The target was the antitoxin HicB from Maricaulaceae, possibly a single domain of the full protein.

Target sequence: MDNAEFTVFAYPVRLHKDEDGRSWVECRDLPELATDGADEGEALAEASDALDLVIRDRLRRGEAVPDPSSRQPGENLVCPDHVTAYRVVLARWVAATGRGAQSQLARRLGKGETHVRRLLAPNGGASVKSFVEALGAIGYAAAPSLAVMRRG

Starting binder, a 76-residue helical miniprotein: MLSLEEILEKAFEKFIEELEKEGEDEEEIEALEELYKEAIQGPEGEGFIAEIAEKSPDLAERLINILKEEVAKDEQ

Folding the sequences together gives this model.
């Protein structure tokens, strides 16, 4: 069954205050996310980096990264780095494709397998342009706003 | 069928049009338009949605919903 996918990687988070008056952020989609701040502003300022780290850690461990849930009243929205979001999409395709996926992608791109491994490594150094090309090779369009759309 | 870039442009235009009808300040609208211009030049800067969300999660959610609507229309 052919369904289009469209994802904006903006995760809802909720601020909480502890007994000591410090603030922290909860992410329902990624419960291991942990921040801490003297106030709400500090906790939110750290939330994007914390989200990015949690997602990269899941990718390193081979764990699934869920799509963002719908925002509930009172929640904020935070985003990971563009590259991390694109890497999630590539990792999903690799997992769904199975054995030989990296070799197949390398062939589609006209590149070596080292290029593809760098794209999939959670901390690999690759440009956004390289990710957009790789996503295009597997049927996705990506845009600067953390939006990813599967074509056809 | 529209490219993702064309869908974003339509969604952003609709988003701005709605804010104008609601009487949003012209200077705020210009700031959003400048942010969009920077975002479409390349992805090396801060993310467009992330910057809007820092100012107003409600505005970011509105834009995201308009994007989803435009994608759904294009699939028809």

The site combined a largely nonpolar strand surface (target F6, V8, L77, A141–A143 and M149) with loops carrying target R71, C79 and S145. Binder helix 1 placed L4 and I7 against target M149, while helix 3 ran past target S145, C79 and L77. Helix 4 laid I64 on target V8 and L67, K68 and V71 on target F6, with D58 and E61 forming salt bridges to target R71.

All structures and outcomes were computed, and nothing was measured in a laboratory. Each round mutated the incumbent, the best design so far, and was compared with it. Residues below belong to the binder unless marked as the target's.

Round 1 introduced V71L and E75D in helix 4, and predicted affinity fell. L71 kept target F6 but exchanged target M149 for R150, and I7 also lost target M149. The shorter D75 only grazed target A4, where E75 had packed. Poorer coverage of the methionine was a plausible cause.

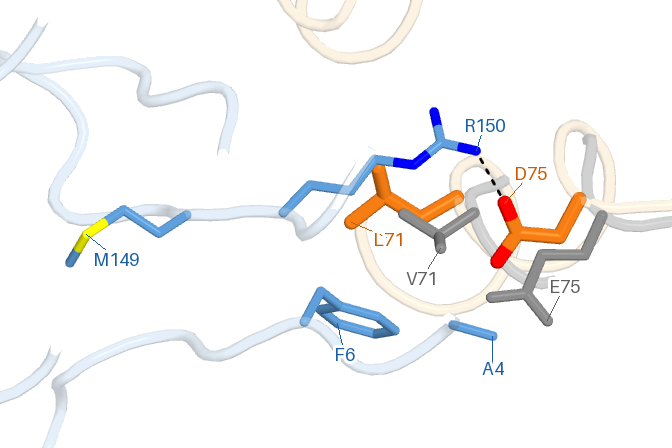
V71L and E75D near target F6, M149 and R150, with old side chains in gray, new ones in orange and target residues in blue. Here and below, any dashes link polar atoms that lie close in one sampled model; the text follows the consensus of the predictions, so the two can differ.

With L4W, I64M and L67M, the round 2 variant was predicted to bind much more weakly. It could not be placed reliably on the target, so its contacts were unknown. The original side chains had covered target A141–A143, M149, V8 and F6, a surface that may not have accommodated larger or longer replacements.

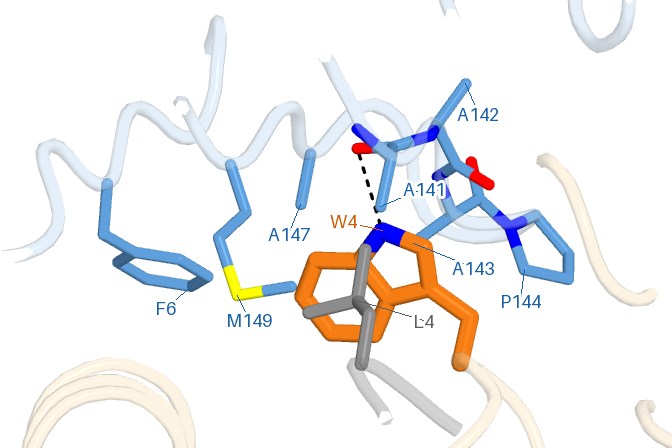
L4W beside target A141–A143 and M149.

Round 3 combined D58Y, L67W and K68V, which sharply reduced predicted binding. Again no dependable complex emerged. Tyrosine could not supply the charge that D58 had paired with target R71, and the other mutations reshaped the packing on target F6.

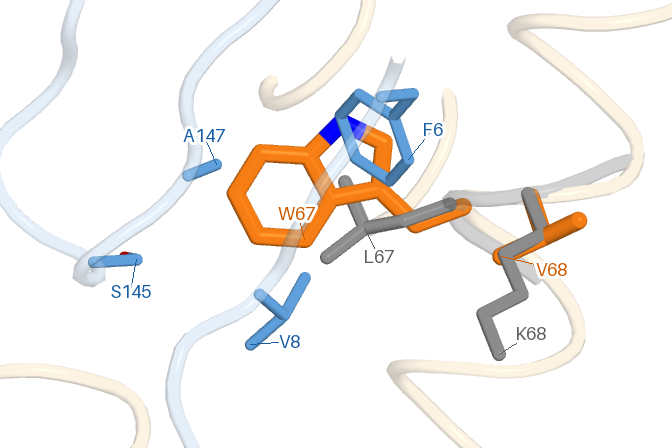
L67W and K68V near target F6 and V8, overlaid on the earlier design's pose.

A53L, K68F and E75Y followed in round 4, with a steep drop in predicted affinity. The original residues had touched target L77, F6 and A4, respectively. All the replacements were bulkier, so crowding was possible, but the binding mode was too uncertain to confirm it.

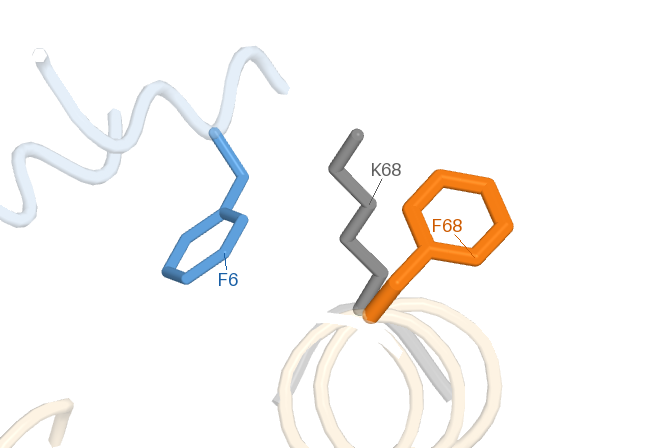
K68F next to target F6, superimposed on the earlier design's pose.

Round 5 made E20R, F48L and E75R, and predicted binding improved. At the end of helix 4, R75 left target A4 to pack on target M149 and hydrogen-bond to the backbone of target R150, a role suited to arginine's long chain and donor-rich tip. L48 only brushed target S145, where F48 had packed, and position 20 had no stable contact in either form. R75 was thus the likeliest contributor, and the variant became the incumbent.

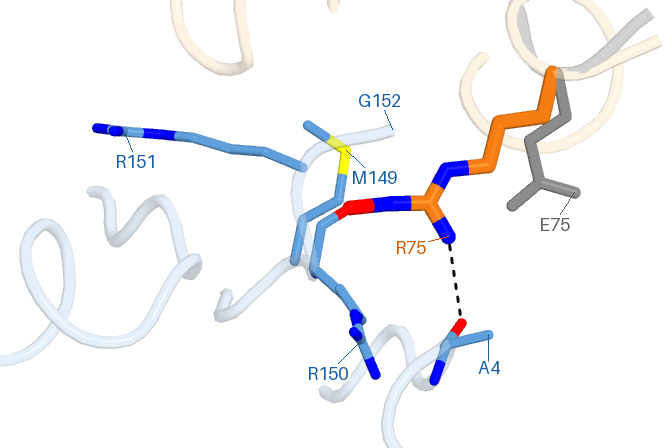
E75R with target A4, M149 and R150.

In round 6, L8A, L48V and A50E lowered predicted affinity. A8 shifted from a faint contact with target S145 to packing on target L146, V48 formed a backbone hydrogen bond with target S145, and E50 stayed on target C79. However, I49 lost target S145. That loss, or a charge placed against the cysteine, may have outweighed the gains.

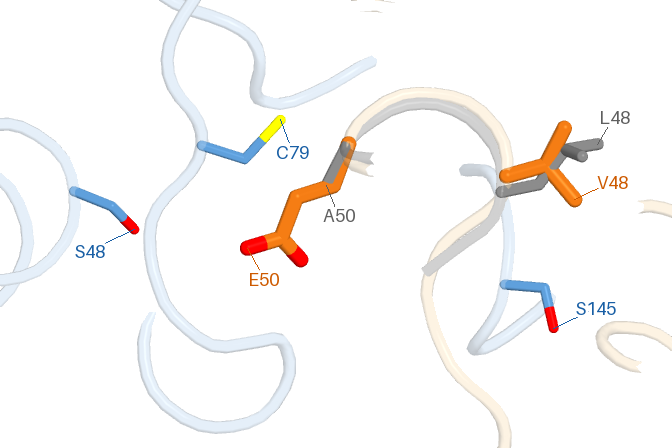
L48V and A50E near target S145 and C79.

The round 7 variant, carrying E44D, P57Y and V71F, was predicted to bind more weakly. The shorter loop residue D44 no longer reached target V128. Y57 hydrogen-bonded to target N76 and traded target R71 for L77, which A53 lost, while F71 added target E5 to its contacts. The aromatic rings apparently did not compensate for the lost packing.

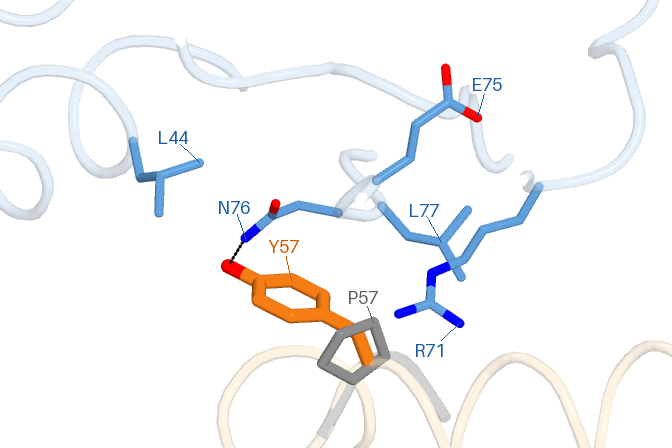
P57Y among target R71, N76 and L77.

Round 8 tested E46D, K68I and V71I, and predicted binding was greatly reduced. No reliable pose was found. E46 had only skimmed target H82, whereas K68 and V71 had both packed on target F6, making disturbance there the more plausible cause. A branched isoleucine may have been a poor substitute for lysine's flexible hydrocarbon stem.

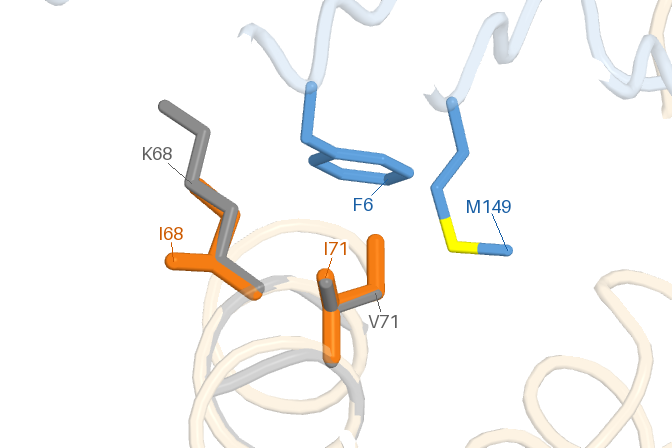
V71I and K68I by target F6 and M149, shown on the earlier design's pose.

Predicted affinity fell in round 9 with L4M, E44L and L48Y. M4 gave up target A142 but spread to target F6, A147 and V148. L44 moved from target V128 to V132 and A143, and Y48 turned light contacts with target P144 and S145 into packing. This broader coverage did not explain the decline.

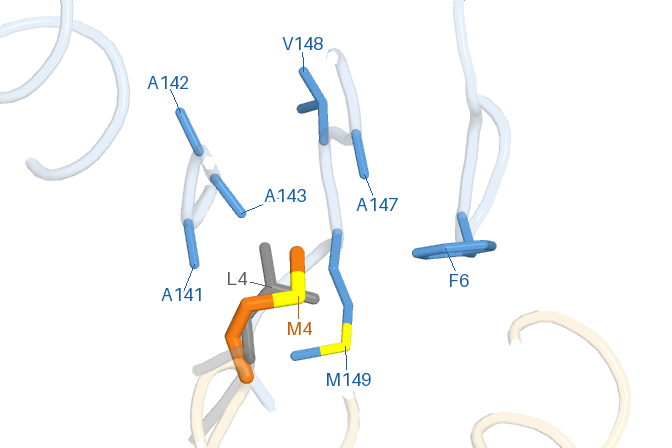
L4M against target F6, A141–A143 and A147–M149.

Round 10 brought I49T, A53L and L67V, for which far weaker binding was predicted. The placement was uncertain. Threonine made the side chain facing target V8 and S145 smaller and polar, leucine added bulk toward target L77, and valine shortened the reach toward target F6. Any of these could have been responsible.

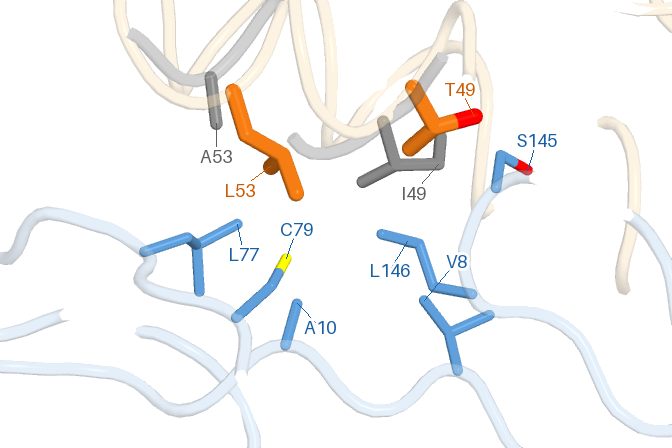
I49T and A53L near target V8, L77 and S145.

With L8H, E24V and A50P in round 11, predicted affinity rose. In helix 1, H8 packed on target S145 and hydrogen-bonded to it, which leucine's side chain could not do. P50 kept target C79 and added target L146, although A53 lost target L77. Loop position 24 remained without steady contact. The polar pairing and proline's compact nonpolar ring may both have helped, and all three mutations were carried forward.

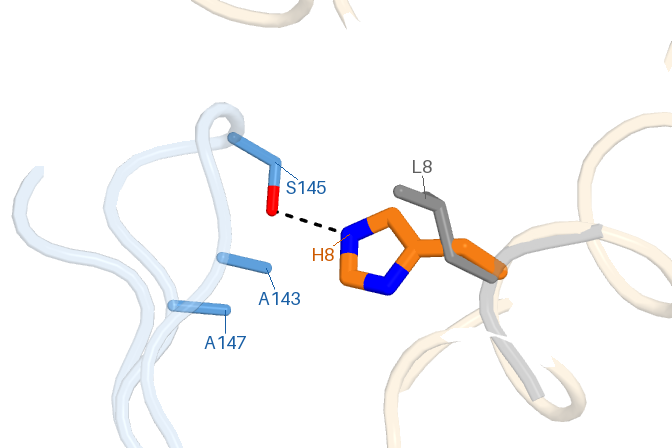
L8H beside target A143, S145 and A147.

Round 12 paired E46D with E61M, and predicted affinity fell sharply. Position 46 still only grazed target H82. M61 packed on target R71 and L77 but could not form the salt bridge, and P57 lost target R71. The missing charge pair was one possible cause, though the contacts did not establish it.

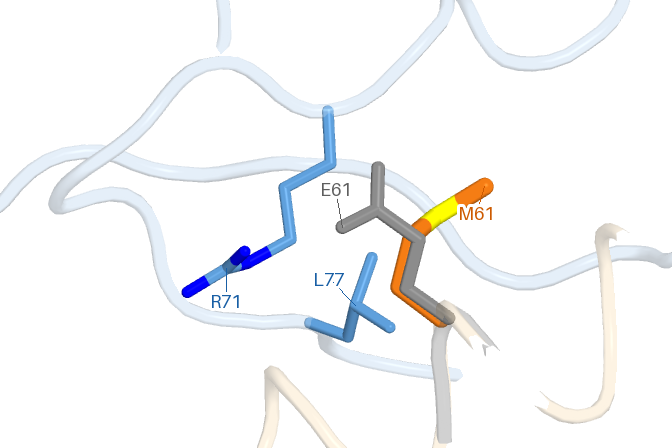
E61M with target R71 and L77.

In round 13, G42N, E46V and E61Q gave a variant predicted to bind more tightly. N42 lost glycine's faint contact with target P144, V46 made a backbone hydrogen bond to target H82, and E44 packed on target V128 as P43 left it. Q61 still packed on target R71, but the salt bridge and the P57 contact with that arginine disappeared, just as in round 12. Those losses alone therefore could not explain the earlier drop. Glutamine's polarity may have suited the arginine better than methionine, or the loop mutations may have made the difference. This variant became the incumbent.

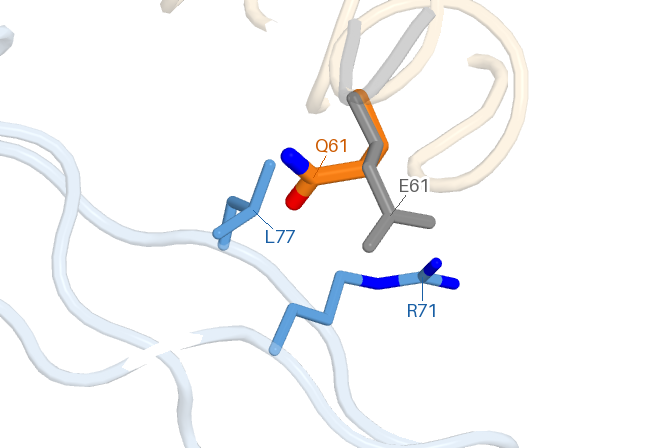
E61Q with target R71 and L77.

Round 14 added I49V and L63F, and predicted binding was improved. V49 kept isoleucine's packing on target S145, which F63 lightly touched from a helix 4 position previously without stable contact. Elsewhere, H8 gained target A143 and A39 gained target P144, suggesting that the helices had settled more closely around this segment. Both mutations were retained.

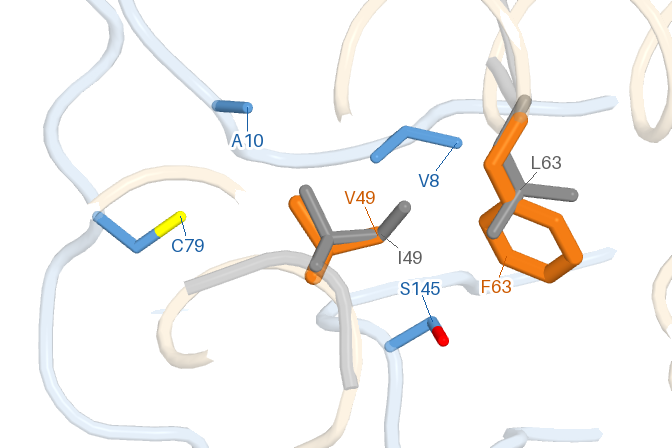
I49V and L63F near target V8, C79 and S145.

G47Y, P57G and L67N, in round 15, caused a large fall in predicted affinity. The complex could not be modelled with confidence. Tyrosine added bulk to a loop near target H82 and P144, glycine removed the ring resting on target N76, and asparagine set a polar group against target F6.

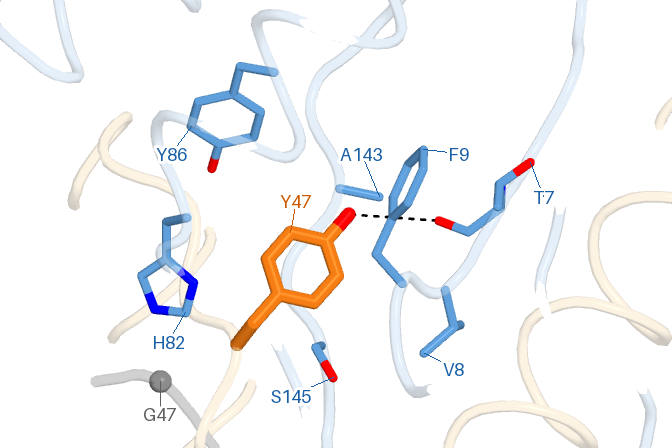
G47Y near target H82, A143 and S145.

Round 16 introduced E44M, L67R and R75Y, and the variant was predicted to bind far more weakly. It had no well-defined pose. Methionine could not reproduce the hydrogen bond from E44 to the backbone of target V128, and R67 brought charge toward target F6. Tyrosine also lacked the charge for the salt bridge that R75 had by then formed with target E5.

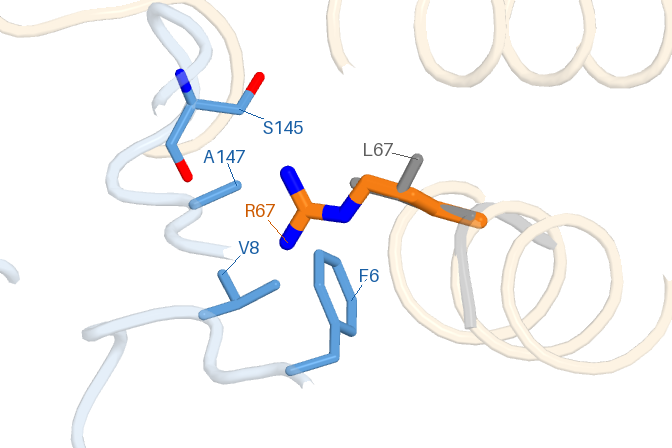
L67R near target F6 and V8, overlaid on the earlier design's pose.

The best design was the round 14 variant, which had a confidently modelled interface and was predicted to bind much more tightly than the start. It carried L8H, E20R, E24V, G42N, E46V, F48L, I49V, A50P, E61Q, L63F and E75R.

Final sequence: MLSLEEIHEKAFEKFIEELRKEGVDEEEIEALEELYKEAIQNPEGVGLVPEIAEKSPDLAQRFINILKEEVAKDRQ

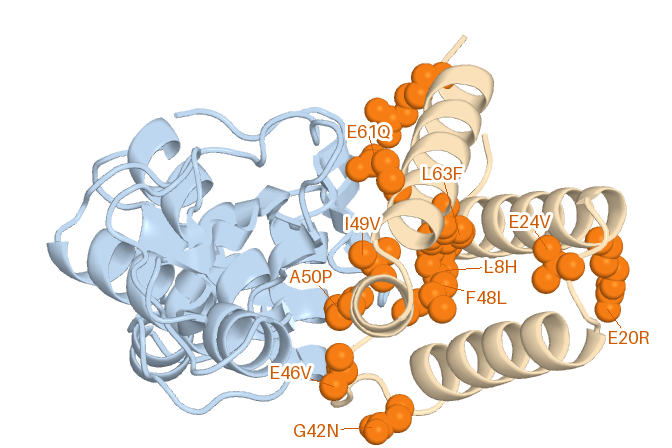
The final complex, with the target in pale blue, the binder in pale orange and side chains that differ from the start as orange spheres.

Because mutations were always made in groups, preferences at single positions remained inferences. The predictions favored a core of moderately sized aliphatic side chains: L4 on target A141–A143, I7 on target M149, I64 on target V8, and L67 and V71 on target F6, alongside the stem of K68. Near target P144, S145 and C79, they favored a hydrogen-bonding H8 and nonpolar L48, V49 and P50. At the edges they favored long polar side chains, with E44 reaching the backbone of target V128 and R75 engaging target E5, M149 and R150. Target R71 was best served by an acidic D58 and a polar, not necessarily charged, residue at position 61.

The predictions argued most strongly against replacing L67 or K68, or enlarging A53 to leucine, since every such variant lost a reliable pose. Variants that altered L4, E44, P57 or V71 also had lower predicted affinity, even when a new side chain touched more of the target.